# Designing a nanobody against a DUF433 domain-containing protein

Target, a DUF433 domain-containing protein from Halobacteria: MSSTVQIVKTPDILHGKPRVEGTRVGVLQVGELVRQRQWSISEVADQLGLDDAQVRAATEYYDEHPELMDTLRAQKEARKRSVTQQSQAE

Starting nanobody, numbered sequentially along the chain: EVQLVESGGGLVQPGGSLRLSCAASGYTSSINRRGWYRQAPGKGREFVAAILSSGKIYYADSVKGRFTISRDNSKNTVYLQMNSLRAEDTAVYYCAANIISDDIDDYWGQGTQVTVSS

The predicted pose of the binder on its target:
Amino acid sequence: MSSTVQIVKTPDILHGKPRVEGTRVGVLQVGELVRQRQWSISEVADQLGLDDAQVRAATEYYDEHPELMDTLRAQKEARKRSVTQQSQAE
Amino acid sequence: EVQLVESGGGLVQPGGSLRLSCAASGYTSSINRRGWYRQAPGKGREFVAAILSSGKIYYADSVKGRFTISRDNSKNTVYLQMNSLRAEDTAVYYCAANIISDDIDDYWGQGTQVTVSS
Repeated sequence: MSSTVQIVKTPDILHGKPRVEGTRVGVLQVGELVRQRQWSISEVADQLGLDDAQVRAATEYYDEHPELMDTLRAQKEARKRSVTQQSQAE
Repeated sequence: EVQLVESGGGLVQPGGSLRLSCAASGYTSSINRRGWYRQAPGKGREFVAAILSSGKIYYADSVKGRFTISRDNSKNTVYLQMNSLRAEDTAVYYCAANIISDDIDDYWGQGTQVTVSS
């Protein structure tokens, strides 16, 4: 018996952003921890409630889709800016 | 914004000990993870140790059994006790704080030099 870790996009979960199947953990978050912060696979797995295979699959997807990751990063920054402006207006 | 200040670096002989400190200020209540990295000349930055807000602790294999991370929440300070130091521990040591949710925010100190030499 074997399982293959899947990366999926579902409109109702994380607004359709790529995620580890069966979780609400986005690929961008995993890849940023592994590649940008150089955390070990096992620590990222522990931190995010994943197993090592899930972290590896997400990291591979991250590496293979750099333009998508750039887009998702920019969207995250824009959302953070919008929240900050709303908080300041209150 | 989080600001981090390291202290405690220096020159020590092999087999010696040092204790590094990292004081945090600013938005400290949202920090999920505090930790230490190091960077030796000509090498990339390497994970050393981390402590989560839950108290869970992680070490790099190269330091396990020799280094101890701890914290004092009343001072917003984490510590790295480094025992049985070796020449390969020579590096600039950086403390880190991470806010981890669906976003990842990192904060870094300026670094403190640790030199282990005879």

All structures and binding effects here are computed, and however reasonable they look, none has been measured.

## D106L

Problem: What does leucine do in place of the binder's D106, in CDR3?

Solution: D106L is predicted to diminish binding. The aspartate packs against target R37 and forms a salt bridge with it. Leucine cannot pair with that charge, which may be why the variant has no reliable pose.

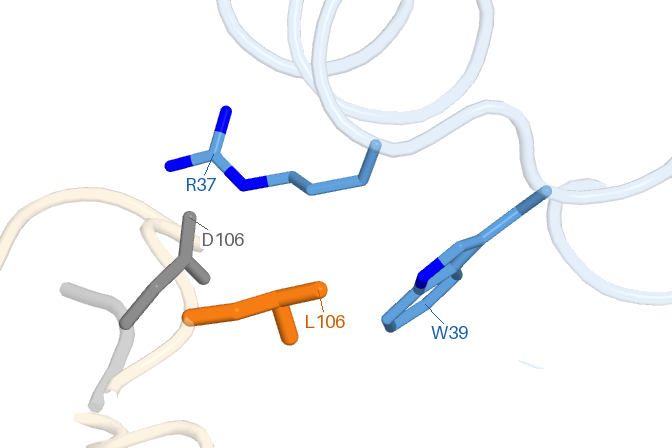
D106L laid onto the earlier pose near target R37 and W39, with the old side chain gray, the new one orange and target residues blue. In every panel, a dashed line is a polar contact in that particular model; a bond that most other predictions lack is treated as absent in the text.

## D102L

Problem: How does the same substitution fare at the binder's D102, also in CDR3?

Solution: D102L is predicted to be harmless but brings no clear gain, so it is not kept. Both side chains only graze target Q29, suggesting that this position contributes little.

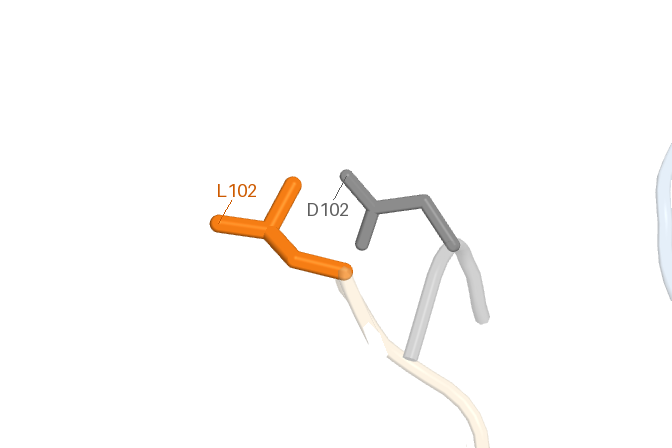
D102L, with the old binder laid onto the new pose and no target residue near enough to draw.

## D106T

Problem: What happens with threonine at binder position 106?

Solution: The modelled interface deteriorates with D106T, and no dependable pose emerges. Threonine is polar but neutral, so polarity alone seems unable to replace the salt bridge to target R37.

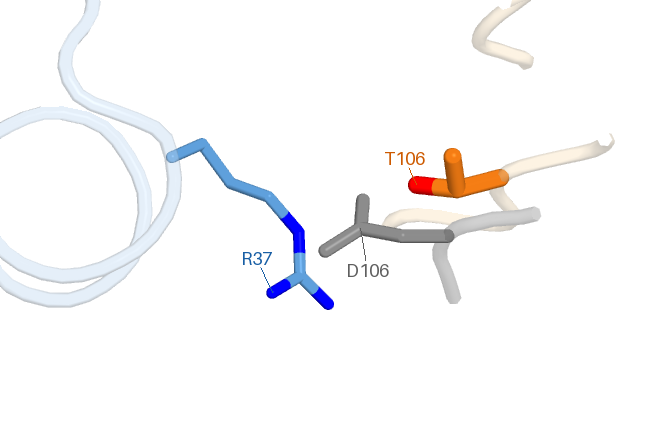
D106T beside target R37.

## D105Y

Problem: What follows when the binder's D105, in CDR3, becomes tyrosine?

Solution: D105Y gives a predicted gain and becomes the running best. A salt bridge to target K80 gives way to packing against that lysine, whose long carbon chain can suit an aromatic ring. Backbone hydrogen bonds also appear from binder D102 to target K76 and from binder I104 to target K80, while binder K56 packs on target D46. The benefit may therefore extend beyond the ring itself.

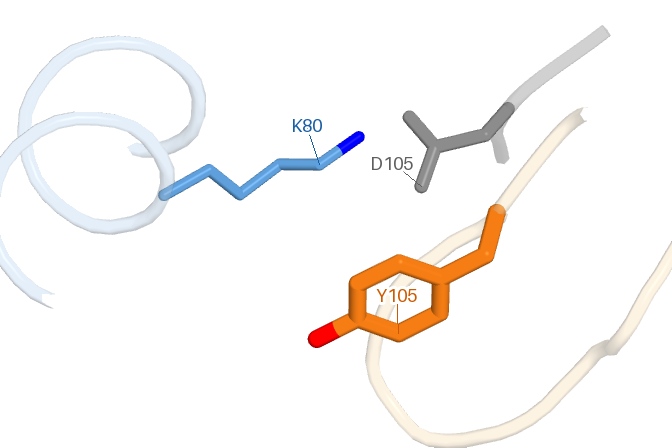
D105Y beside target K80.

## D103Y

Problem: What does tyrosine do at the binder's nearby D103?

Solution: D103Y is predicted to be harmful. The aspartate forms a salt bridge with target K76 and rests against target K80. The variant cannot be placed with confidence, perhaps because that charge pair helps position CDR3.

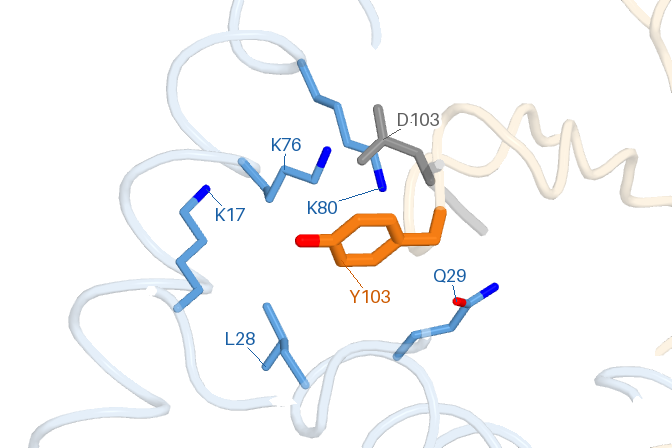
D103Y with target K17, L28, Q29, K76 and K80.

## K56G

Problem: What is the effect of replacing the binder's K56, in CDR2, with glycine?

Solution: K56G is predicted to boost binding and joins D105Y in the running best. The lysine's packing and salt bridge with target D46 vanish, leaving glycine in marginal contact. Binder L52, however, gains packing on target W39, D46 and Q47. Removing the long side chain may let CDR2 settle more snugly.

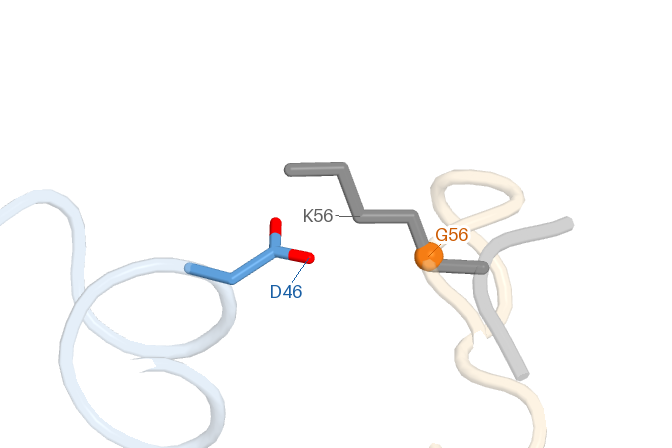
K56G beside target D46.

## I104L

Problem: How does leucine compare with its isomer at the binder's I104, in CDR3?

Solution: I104L brings a predicted loss. Isoleucine lies against Q29, L33 and R37 on a target helix, whereas leucine keeps only R37. The binder's framework also loses hydrogen bonds, from Y37 to the backbone of target R37 and from the R45 and F47 backbones to target Q38. Where the side chain branches seems to matter.

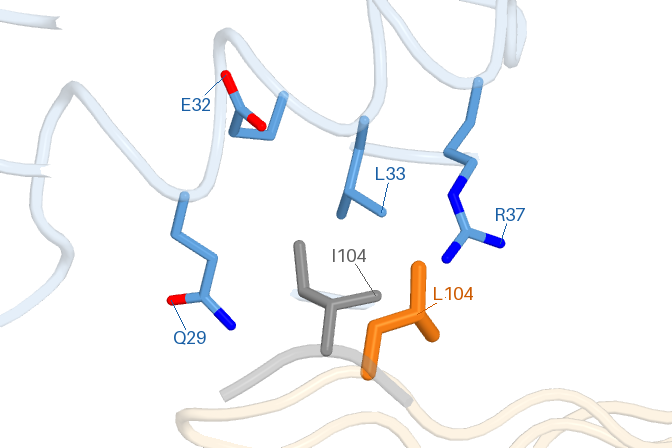
I104L with target Q29, E32, L33 and R37.

## I100N

Problem: What happens when asparagine replaces the binder's I100, in CDR3?

Solution: The modelled interface deteriorates sharply with I100N. Isoleucine packs against target W39 and Q47, but the variant has no trustworthy pose. A polar amide is probably a poor substitute for a hydrophobic side chain here.

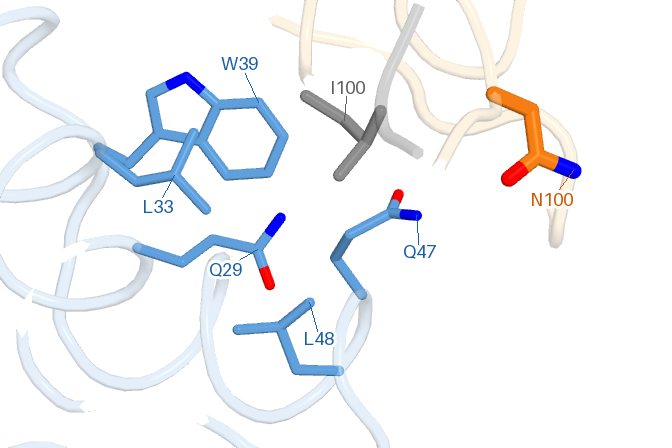
I100N laid onto the earlier pose, with target Q29, L33, W39, Q47 and L48.

## I100L

Problem: And what does leucine do at binder position 100?

Solution: I100L is predicted to be helpful and is carried forward with D105Y and K56G. Leucine keeps target Q47 and trades W39 for L33, plausibly a better hydrophobic fit. Binder I104 gains packing on target E32, and binder D103 swaps packing on target K80 for a salt bridge, though it nears the like-charged target E77. The predicted gain comes despite lost hydrogen bonds from binder S54 to target D46 and from the binder's S101 backbone to target Q29.

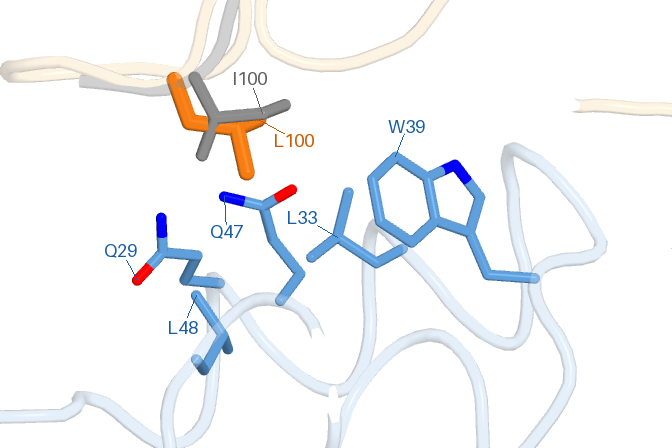
I100L with target Q29, L33, W39, Q47 and L48.

## D103Y with G56 and L100

Problem: How does the binder's D103Y mutation fare in the current running best?

Solution: Here D103Y causes a large predicted loss. Tyrosine packs on target K76, R79 and K80 but gives up the salt bridges to both lysines. Packing also disappears between binder L52 and target D46, and between binder I104 and target E32. At this position, a ring apparently cannot make up for the charge.

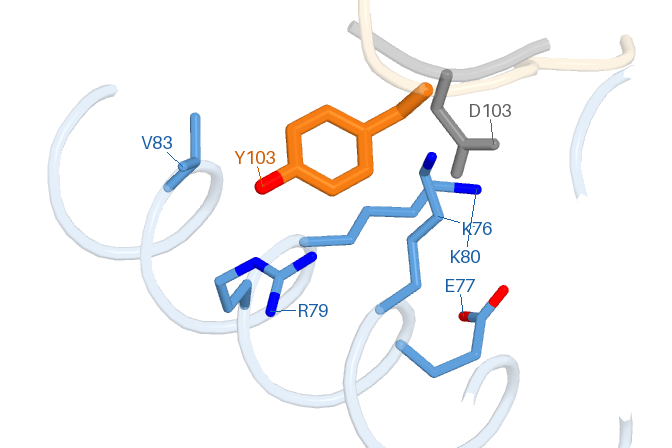
D103Y with target K76, E77, R79, K80 and V83.

## L52Y

Problem: What does tyrosine do in place of the binder's L52, in CDR2?

Solution: L52Y is predicted to diminish binding greatly. Leucine packs against target W39, E43, D46 and Q47. Tyrosine adds a hydrogen bond to E43 but loses W39 and D46. Although some new packing appears elsewhere, the backbones of binder R45 and F47 stop bonding to target Q38. The bulkier ring may shift the whole nanobody.

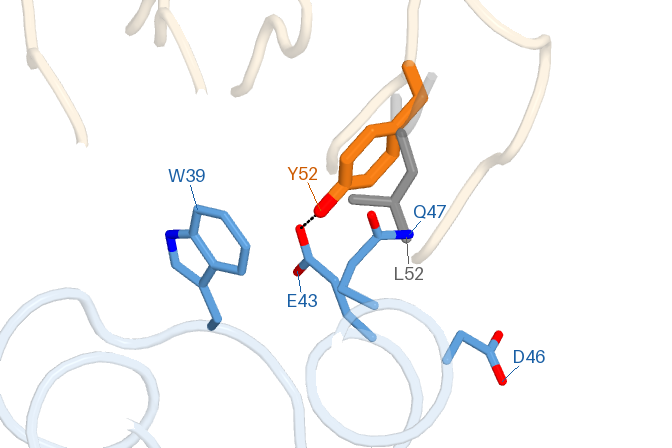
L52Y with target W39, E43, D46 and Q47.

## N98Q

Problem: What comes of lengthening the binder's N98, in CDR3, to glutamine?

Solution: N98Q is predicted to be very harmful. Asparagine rests against W39 in a target loop, while the variant finds no convincing pose. Both carry an amide, so the extra length is the likely difficulty.

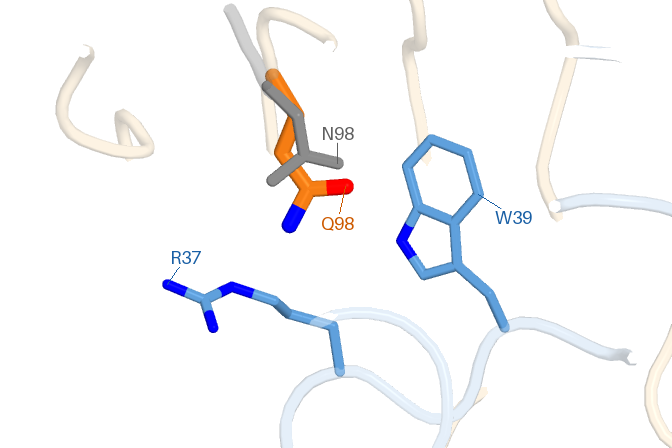
N98Q laid onto the earlier pose, with target R37 and W39.

## D103E

Problem: How does glutamate compare with aspartate at binder position 103?

Solution: D103E produces a large predicted loss. Glutamate keeps the salt bridge to target K76 but pairs with target R79 instead of K80. Backbone hydrogen bonds form from binder S101 and I104, yet binder L52 loses target Q47 and I104 loses target E32. These trades do not clearly explain so large a drop, though aspartate's shorter reach may matter.

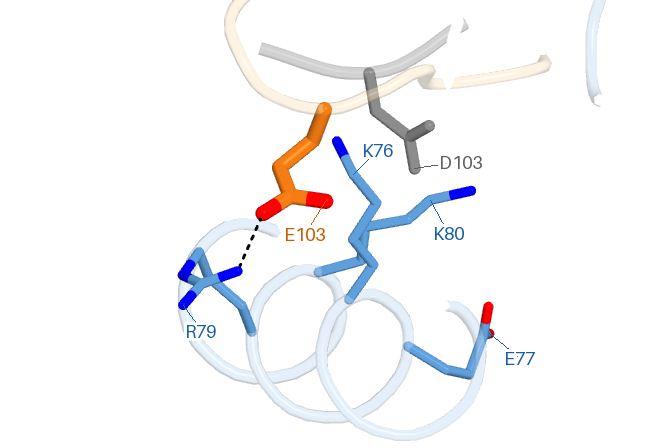
D103E with target K76, E77, R79 and K80.

## Y58H

Problem: What changes when the binder's Y58, in CDR2, becomes histidine?

Solution: With Y58H the modelled interface deteriorates. Histidine retains tyrosine's packing on target S42 and E43 and its hydrogen bond to target D46, and adds a hydrogen bond to S42. These local contacts do not explain the outcome. The cause may lie in the framework, where binder Y37 shifts its packing from target R37 to Q38 and binder F47 loses its hold on Q38.

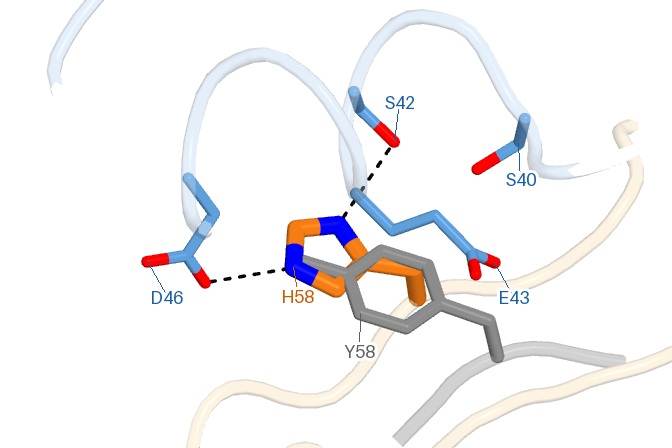
Y58H with target S40, S42, E43 and D46.

## R33S

Problem: What is the effect of serine at the binder's R33, in CDR1?

Solution: R33S is predicted to diminish binding severely, and the pose becomes uncertain. Arginine packs on target W39 and forms a salt bridge with target E43. Short, neutral serine probably replaces neither role.

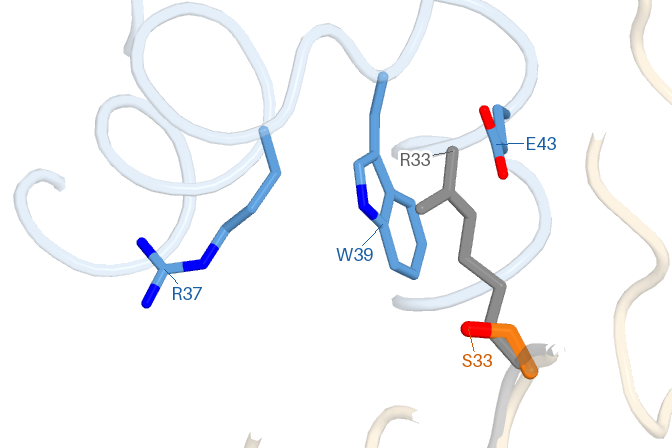
R33S laid onto the earlier pose, with target R37, W39 and E43.

## D106Y

Problem: What does tyrosine do at binder position 106?

Solution: D106Y gives a large predicted loss and no credible pose. Like leucine and threonine, tyrosine cannot form the salt bridge to target R37, which points to the missing charge as the shared cause.

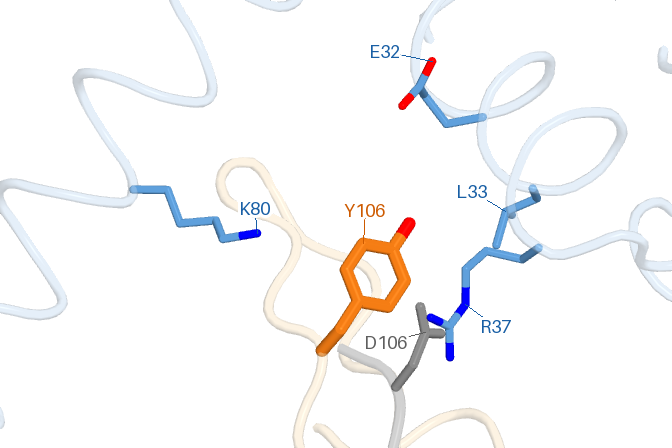
D106Y with target E32, L33, R37 and K80.

## The overall best design

The best design carries K56G, I100L and D105Y. Its modelled interface is confident, and it shows a large predicted gain over the start.

Final sequence: EVQLVESGGGLVQPGGSLRLSCAASGYTSSINRRGWYRQAPGKGREFVAAILSSGGIYYADSVKGRFTISRDNSKNTVYLQMNSLRAEDTAVYYCAANILSDDIYDYWGQGTQVTVSS

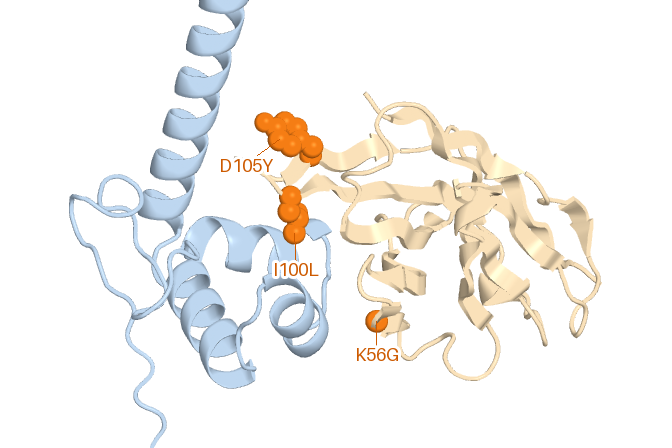
The final complex, with the target pale blue, the binder pale orange and the mutated side chains as orange spheres.

## What this target wants from a binder

The predictions favor particular charge pairs: binder R33 with target E43, binder D106 with target R37, and binder D103 with target K76 and K80. Other salt bridges appear dispensable, since tyrosine is preferred at binder position 105 and glycine at 56.

They also favor hydrophobic side chains of the right shape: binder L100 against target L33 and Q47, binder I104 along the target helix from Q29 to R37, and binder L52 between target W39 and Q47. Binder N98 rests on target W39, binder Y58 meets target S42, E43 and D46, and the framework's Y37, R45 and F47 hold target R37 and Q38.

On the binder, the predictions argue against removing the charge at 33, 103 or 106, lengthening 98 or 103, and placing asparagine at 100, tyrosine at 52, histidine at 58 or leucine at 104. Even a conservative mutation needs judging across the whole interface.